Designing a minibinder against a DUF3848 protein

The target is a DUF3848 domain-containing protein from Eubacteriales, possibly just one domain of it.

Target sequence: MDKLTQRLNEEMNSWIGDLVTNSDLSSEKLLKQYSYEYCIKEEIINYFSENIISDNFEEFLLDKEDTLSYLYVEYMKDDTANIHNEIEGFVSNLYYRLKAISKMP

Starting binder, 86 residues: QEEAKKILAAAGATPGTIEEVKANLMTLLRYLFYLYYYIKKDKKFPKRFKKGDLSKEERKEILKEKKEEKDEVSAAFKILREKLAQ

Predicted structure:
């Protein structure tokens, strides 16, 4: 498991742990409210576990304080995204957008 | 239904250090999030069945089954959440 995939899994566990221990919501409401976000984040982790990205993109992502949350927020900005077939397109679009604005050396 | 019961059995049979028990509970809680979403998205319908092919009574029974499955996942989630708090 590479460094980025390990980081994303650790952030997922931290997020779920906070939800189940610190939320006042009933278990039913937690599942209703967060099951979609969970599945998007799971698919993001699966993508990075199965695919190699450039060293510059990986360094950029590892520099984020909460990388999984960053990726989820960017995914939700994409009006055409869906959970199954759009993660690959989303990641590619994000990479080229960041490259074009010179946020990655 | 059957998947939620398997998850509860796995949680009840897991010995280990406090940290090992909590890691196992987290894995099971994550899987219950997945199951809930899967039930919610109605992935149980075969692609060959169209909405127009089902009677109102058949649709009602399917929705009742989905609710029962979601309720079972929620109950399992609650039990695991309580175990994590210990």
């Amino acid at each position: 498991m590479d460094k980025l995939t390990q980081r994303l899994n650790e952030e997922m566990n931290s997020w779920i742990g906070d939800l189940v221990t610190n939320s006042d919501l009933s278990s039913e409401k937690l599942l209703k409210q967060y099951s979609y976000e969970y599945c998007i984040k799971e698919e993001i982790i699966n993508y990075f576990s199965e695919n190699i990205i450039s060293d510059n993109f990986e360094e950029f992502l590892l520099d984020k304080e909460d990388t999984l949350s960053y990726l989820y927020v960017e995914y939700m900005k994409d009006d055409t995204a869906n959970i199954h077939n759009e993660i690959e397109g989303f990641v590619s679009n994000l990479y080229y957008r960041l490259k074009a604005i010179s946020k990655m050396p | 239904q059957e998947e939620a019961k398997k998850i509860l059995a796995a949680a009840g049979a897991t010995p280990g250090t406090i940290e090992e028990v909590k890691a196992n509970l987290m894995t099971l809680l994550r899987y219950l999030f997945y199951l809930y979403y899967y039930i919610k998205k109605d992935k149980k319908f075969p692609k060959r069945f169209k909405k127009g092919d089902l009677s109102k009574e058949e649709r009602k029974e399917i929705l009742k089954e989905k609710k029962e499955e979601k309720d079972e996942v929620s109950a399992a989630f609650k039990i695991l959440r309580e175990k994590l708090a210990q």

The site runs from target Met12 to Glu42, along helices and an intervening loop. Every structure and binding outcome here is computed, not measured. Each design mutates the running best, initially the starting binder, and is compared with it.

1. In the binder, Phe33 lies against target Ile16, Leu31, Tyr34, Ser35 and Tyr38, Tyr37 meets target Ser35, Tyr36 and Cys39, and Arg81 hydrogen-bonds to the target loop. Is F33I/Y37W/R81Q predicted to be deleterious? Result: Yes, deleterious. No reliable complex emerges. Reshaping two hydrophobic contacts and shortening a hydrogen-bond donor could each contribute.

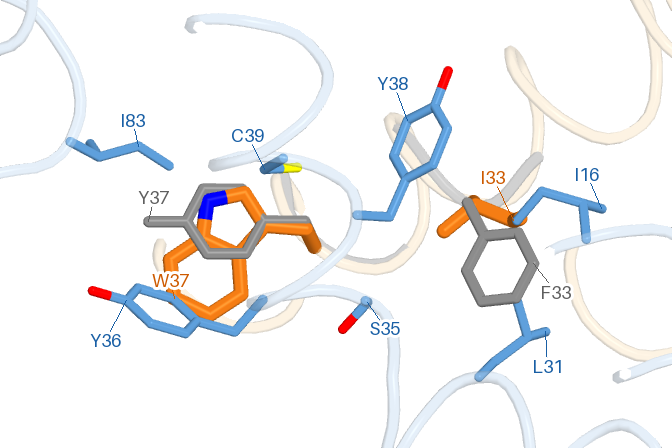
F33I and Y37W near target Leu31, Ser35 and Tyr38, with old side chains gray, new ones orange and target residues blue. Only one of the repeated predictions is pictured each time, with dashes for its possible hydrogen bonds; only those that persist from model to model count as bonds in the text.

2. F33L/F77L shrinks two binder rings that share target Leu31; Phe77 also touches target Val20 and Ser27. What outcome would you anticipate? Result: A large predicted decline, with no dependable placement. Shrinking both may leave the hydrophobic patch underfilled.

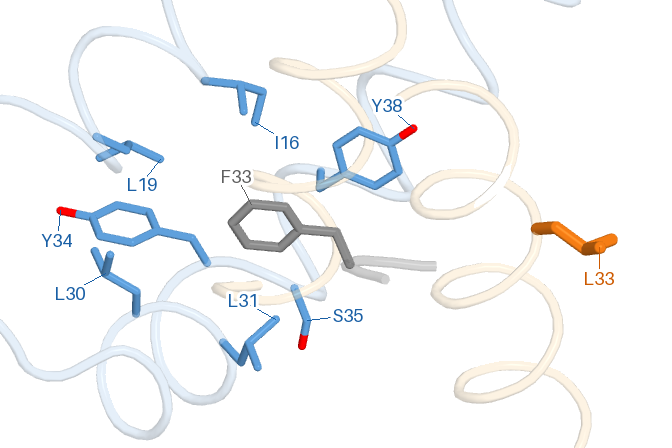
F33L, overlaid on the earlier pose, near target Ile16, Leu31 and Tyr38.

3. F33Y/V73A/R81A adds a hydroxyl to the ring beside target Leu31, trims a valine that grazes that leucine, and removes the arginine bonded to the target loop. Would this be expected to raise or lower binding? Result: Lower it, sharply. The model cannot settle on a complex. Burying a hydroxyl and losing the arginine's hydrogen bonds are both plausible costs.

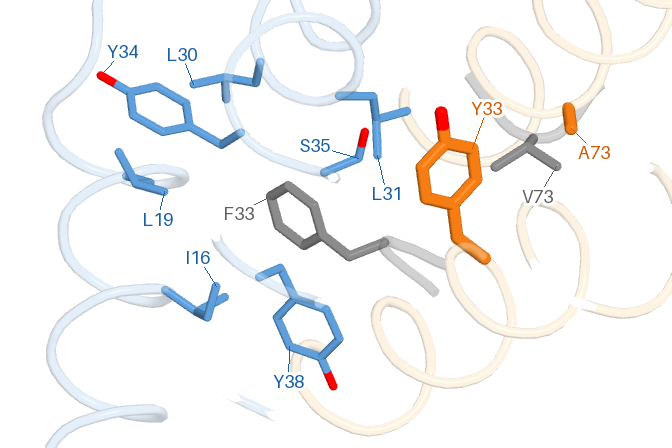
F33Y and V73A, overlaid on the earlier pose, near target Ile16, Leu31 and Tyr38.

4. Binder Leu29 and Phe77 both rest against target Val20. Is enlarging them with L29F/F77Y deleterious in the model? Result: Yes. The binder's position becomes uncertain, perhaps because this patch has little room for another ring or a hydroxyl.

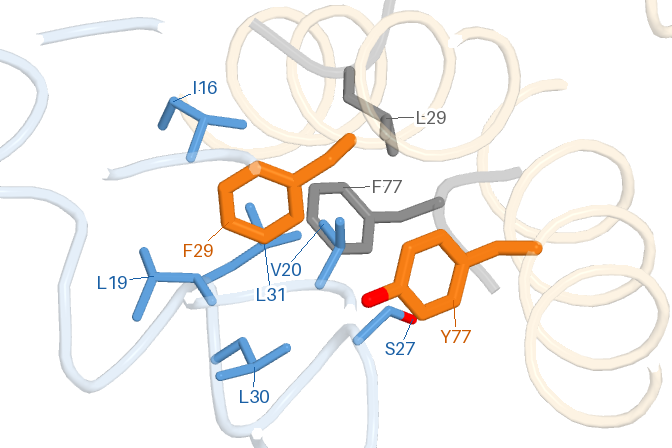
L29F and F77Y near target Val20, Ser27 and Leu31.

5. Binder Arg30 hydrogen-bonds to target Asn9, Asn13 and Tyr38 and forms a salt bridge with Glu42, while binder Tyr37 covers target Cys39. What would you anticipate from R30N/Y37W? Result: A steep predicted decline, without a trustworthy complex. Asparagine lacks arginine's reach and charge, though the bulkier tryptophan may share the blame.

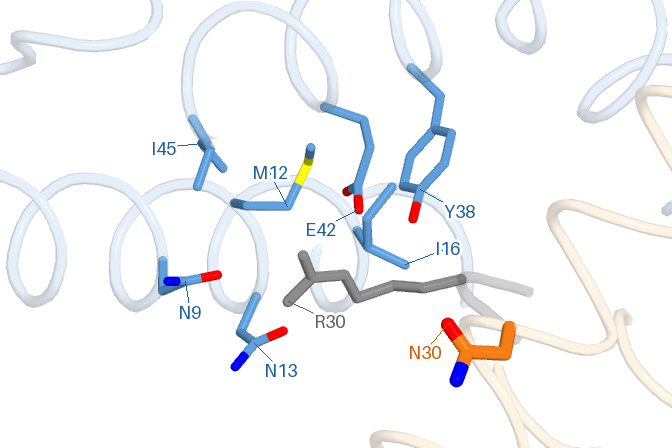
R30N, overlaid on the earlier pose, near target Asn13, Tyr38 and Glu42.

6. Binder Lys22 has no consistent partner, and Phe33 sits between target Ile16, Leu31 and Tyr38. Would K22R/F33L be expected to raise or lower binding? Result: Raise it, most likely, and this becomes the running best. The binder shifts: Leu33 keeps the ring's partners except target Ile16, and Arg22 brushes target Gly17, Asp18 and Thr21. Binder Tyr36 gains target Ser35, while Arg30 loses some contacts. Leucine may allow a better seating, which would implicate F77L in design 2, although K22R could also explain the difference.

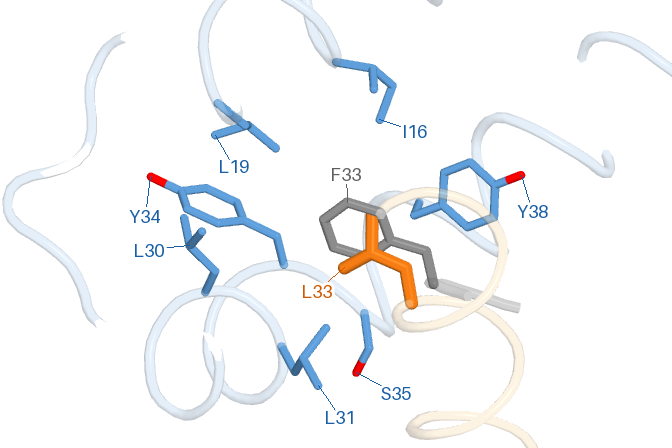
F33L near target Leu31, Tyr34, Ser35 and Tyr38.

7. Binder Leu25 now touches target Val20, and Arg30 still bonds to target Asn13 and Glu42. Is L25G/R30A predicted to be deleterious? Result: Yes, severely, and no credible complex forms. Both side chains lose their reach, and glycine may also destabilize the binder's helix.

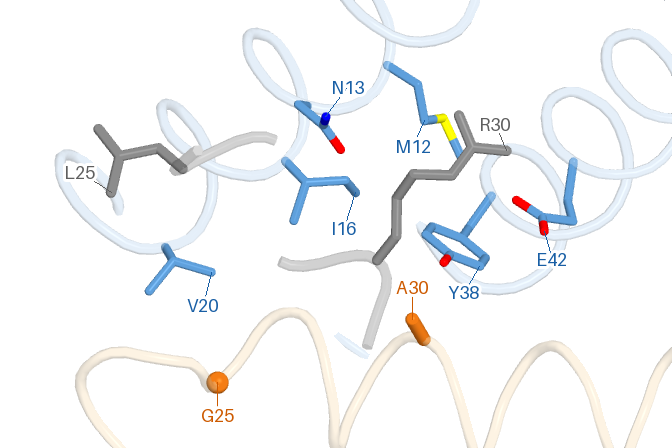
R30A and L25G near target Asn13, Val20 and Glu42.

8. Binder Tyr37 lies across target Ser35, Tyr36 and Cys39, while Lys41 has no regular contact. If you tried Y37Q/K41L, what would you anticipate? Result: A large predicted decline. In a shifted pose, Gln37 keeps those neighbors and hydrogen-bonds to target Ser35 and the Tyr36 backbone, while Leu41 reaches target Ile87. These contacts do not explain the decline, though the lost aromatic surface may matter.

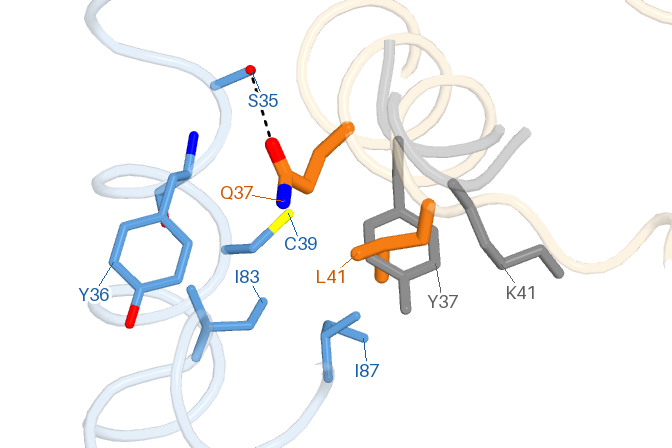
Y37Q and K41L near target Ser35, Cys39 and Ile87, with the old binder overlaid on the new pose.

9. L25Y/M26N/R81W replaces the leucine beside target Val20, the methionine against target Asn13, Ile16 and Gly17, and the arginine bonded to the target's Leu25 backbone. Should predicted binding rise or fall? Result: Fall, and far. The binder finds no convincing position. Asparagine offers less hydrophobic surface than methionine, and either new ring could crowd the site.

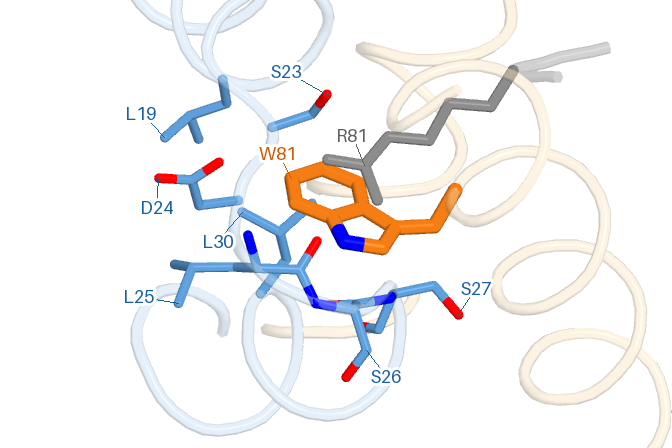
R81W, overlaid on the earlier pose, near target Ser23, Leu25 and Ser27.

10. Binder Leu33 contacts target Leu31, Tyr34, Ser35 and Tyr38, whereas Phe45, in a binder loop, has no lasting partner. Is L33M/F45S predicted to be deleterious? Result: No, it is neutral, and the running best stands. Met33 keeps the same neighbors, Ser45 stays uninvolved, and binder Arg30 regains target Asn9 and Met12. A flexible hydrophobic chain apparently substitutes well for leucine.

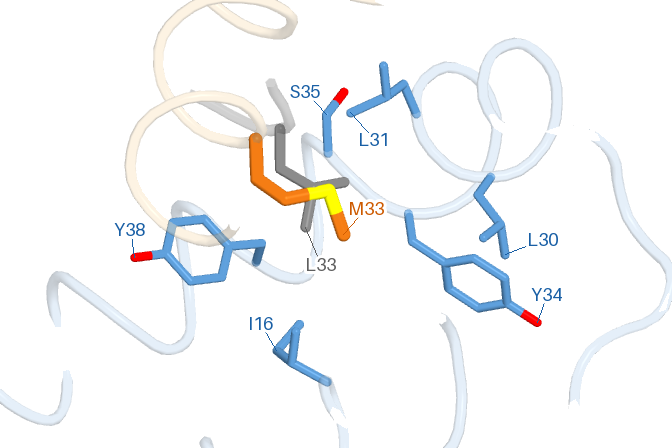
L33M near target Leu31, Tyr34 and Tyr38.

11. In the binder, Arg22 skims target Gly17, Asp18 and Thr21, Tyr36 meets target Leu31, Lys32 and Ser35, and Arg48 makes no consistent contact. What would you anticipate from R22L/Y36F/R48H? Result: A large predicted decline, leaving the complex unresolved. The charge near target Asp18 or the tyrosine hydroxyl may matter, but the earlier contacts offer no clear explanation.

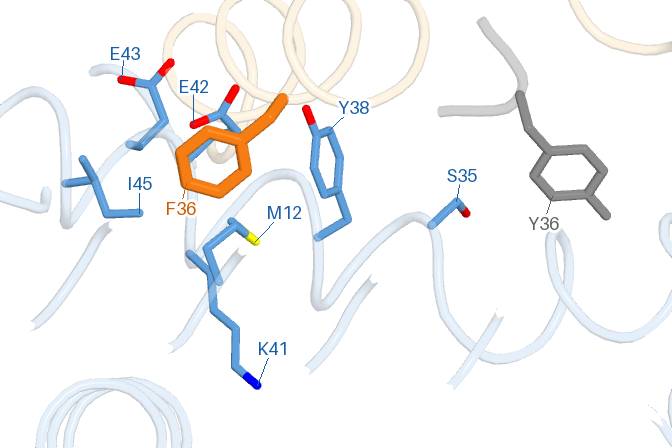
Y36F, overlaid on the earlier pose, with target Ser35, Tyr38 and Glu42.

12. Binder Ile7, Glu61 and Ser74 lack steady target contacts in the running best, though Ser74 touched target Glu28 at the start. Would I7V/E61A/S74V be expected to raise or lower binding? Result: Raise it, most likely, and all three carry forward. Val74 settles against target Glu28 and Leu31, and binder Arg30 recovers target Met12. Valine plausibly extends the hydrophobic contact, although Val7 and Ala61, still uninvolved, could help indirectly.

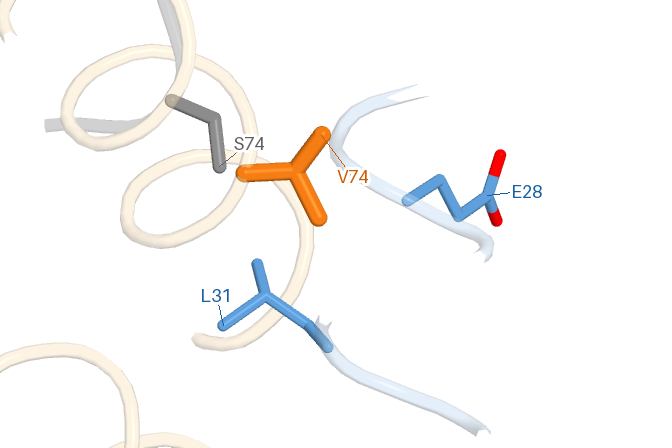
S74V near target Glu28 and Leu31.

13. Binder Tyr37 spans target Ser35, Tyr36 and Cys39, and Phe77 covers target Val20, Ser27 and Leu31. Is Y37W/F77I deleterious in the model? Result: Yes, deleterious. The binder moves. Trp37 keeps target Cys39 and gains a backbone hydrogen bond with Ser35, but Ile77 only grazes target Leu25. Despite new contacts elsewhere, binder Arg30 loses its salt bridge to target Glu42. Isoleucine seems too short to replace the ring.

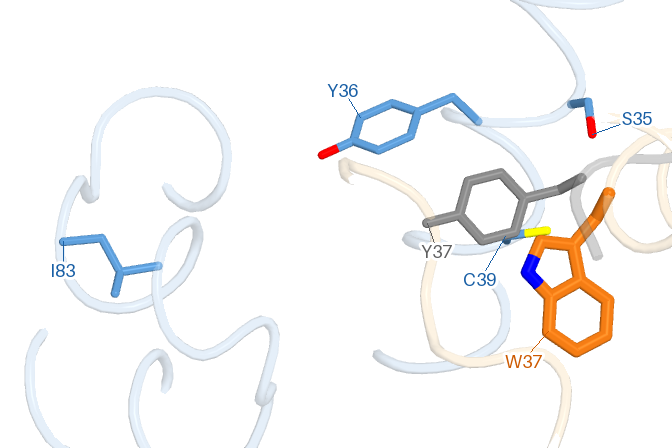
Y37W near target Ser35, Tyr36 and Cys39.

14. Binder Leu33 sits against target Ile16, Leu31, Ser35 and Tyr38, Lys78 lightly touches target Ser27, and Arg81 bonds to Ser27 and the nearby target backbone. What would you anticipate from L33R/K78R/R81K? Result: A steep predicted decline, with no reliable arrangement. Arg33 would put charge in a hydrophobic patch, and lysine cannot reproduce arginine's spread of hydrogen bonds.

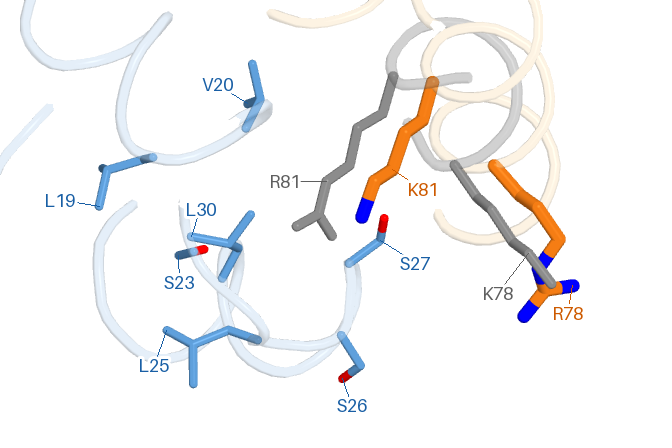
R81K and K78R, overlaid on the earlier pose, near target Val20, Leu25 and Ser27.

15. L29M/L33Y replaces the binder leucines against target Val20 and Leu31, respectively. Would it be expected to raise or lower binding? Result: Lower it, greatly. The placement is uncertain. Methionine is the milder substitution, so suspicion falls on tyrosine's bulk and hydroxyl.

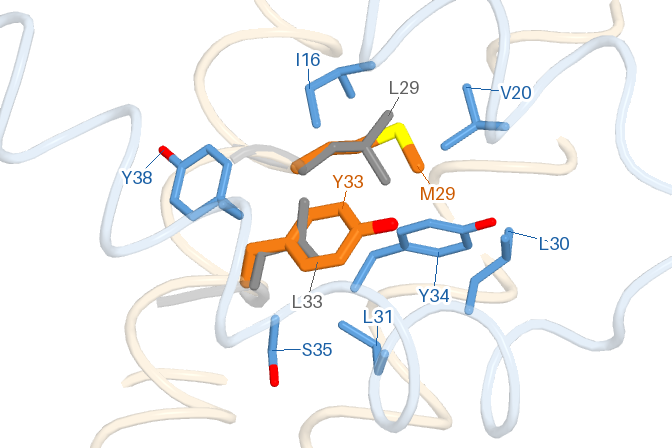
L33Y and L29M near target Val20, Leu31 and Tyr38.

16. L33Y/Y34F pairs that same tyrosine substitution with removal of the hydroxyl from binder Tyr34, which touches target Cys39. Is it predicted to be deleterious? Result: Yes, strongly, again without a dependable complex. Every design with Tyr33 has fared badly, suggesting a poor fit, though none tests it alone.

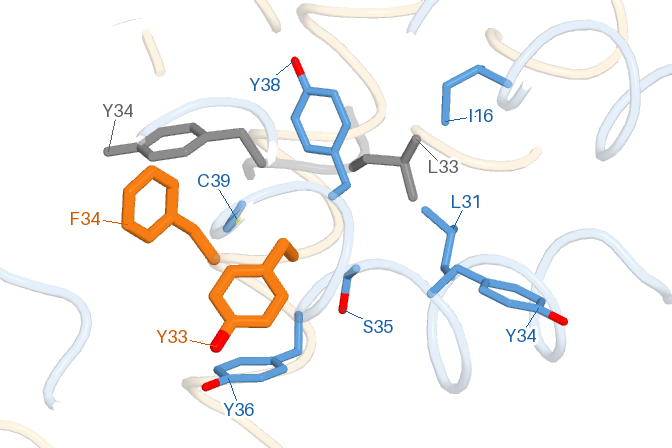
L33Y and Y34F, overlaid on the earlier pose, near target Leu31, Tyr38 and Cys39.

17. Binder Tyr34 rests against target Cys39, and Lys78 makes slight contact with target Ser27. If you tried Y34R/K78E, what would you anticipate? Result: A predicted improvement, and both mutations are kept. Arg34 retains target Cys39 and forms a salt bridge with Glu42, while Glu78 hydrogen-bonds to target Ser27. Binder Met26 trades target Asn13 and Gly17 for Val20, and Phe77 gains target Leu30. Better polar pairing at both ends of the site probably helps, though the two contributions cannot be separated.

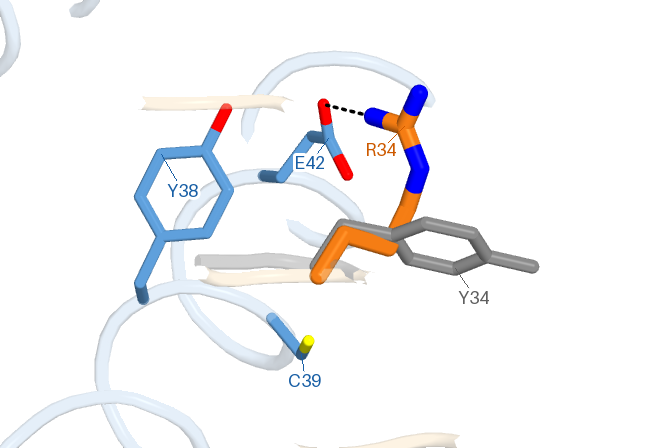
Y34R near target Tyr38, Cys39 and Glu42.

Design 17 is the overall best, carrying I7V/K22R/F33L/Y34R/E61A/S74V/K78E. Its interface is modelled confidently, and its predicted binding is far better than the starting binder's.

Final sequence: QEEAKKVLAAAGATPGTIEEVRANLMTLLRYLLRLYYYIKKDKKFPKRFKKGDLSKEERKAILKEKKEEKDEVVAAFEILREKLAQ

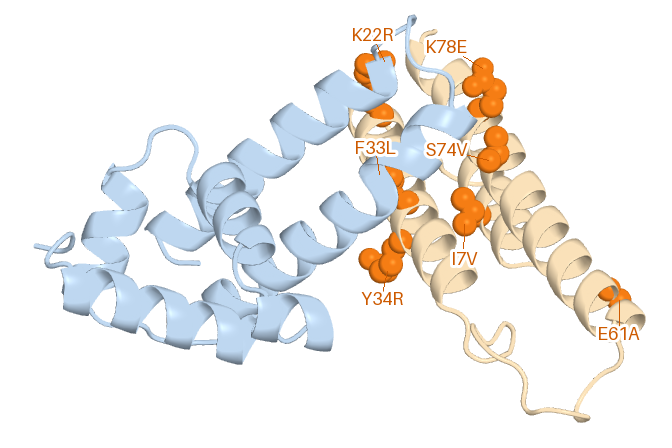
The final complex, with the target pale blue, the binder pale orange and side chains that differ from the start as orange spheres.

The predictions favor a hydrophobic center over target Ile16, Val20, Leu31 and Tyr38. The binder's second helix supplies Met26, Leu29 and leucine or methionine at 33, with Tyr36 and Tyr37 covering the target from Leu31 to Cys39. Its third helix adds a small hydrophobic Val74 and the ring of Phe77.

Around that center, they favor long polar side chains with specific partners: binder Arg30 toward target Asn13, Arg34 toward target Glu42, Glu78 toward target Ser27, and Arg81 toward Ser27 and the target's loop backbone.

They disfavor tyrosine or arginine at binder position 33, shortening Arg30, and replacing Tyr37, Phe77 or Arg81. Because these mutations always came with others, each warning is an inference from how the combinations fared.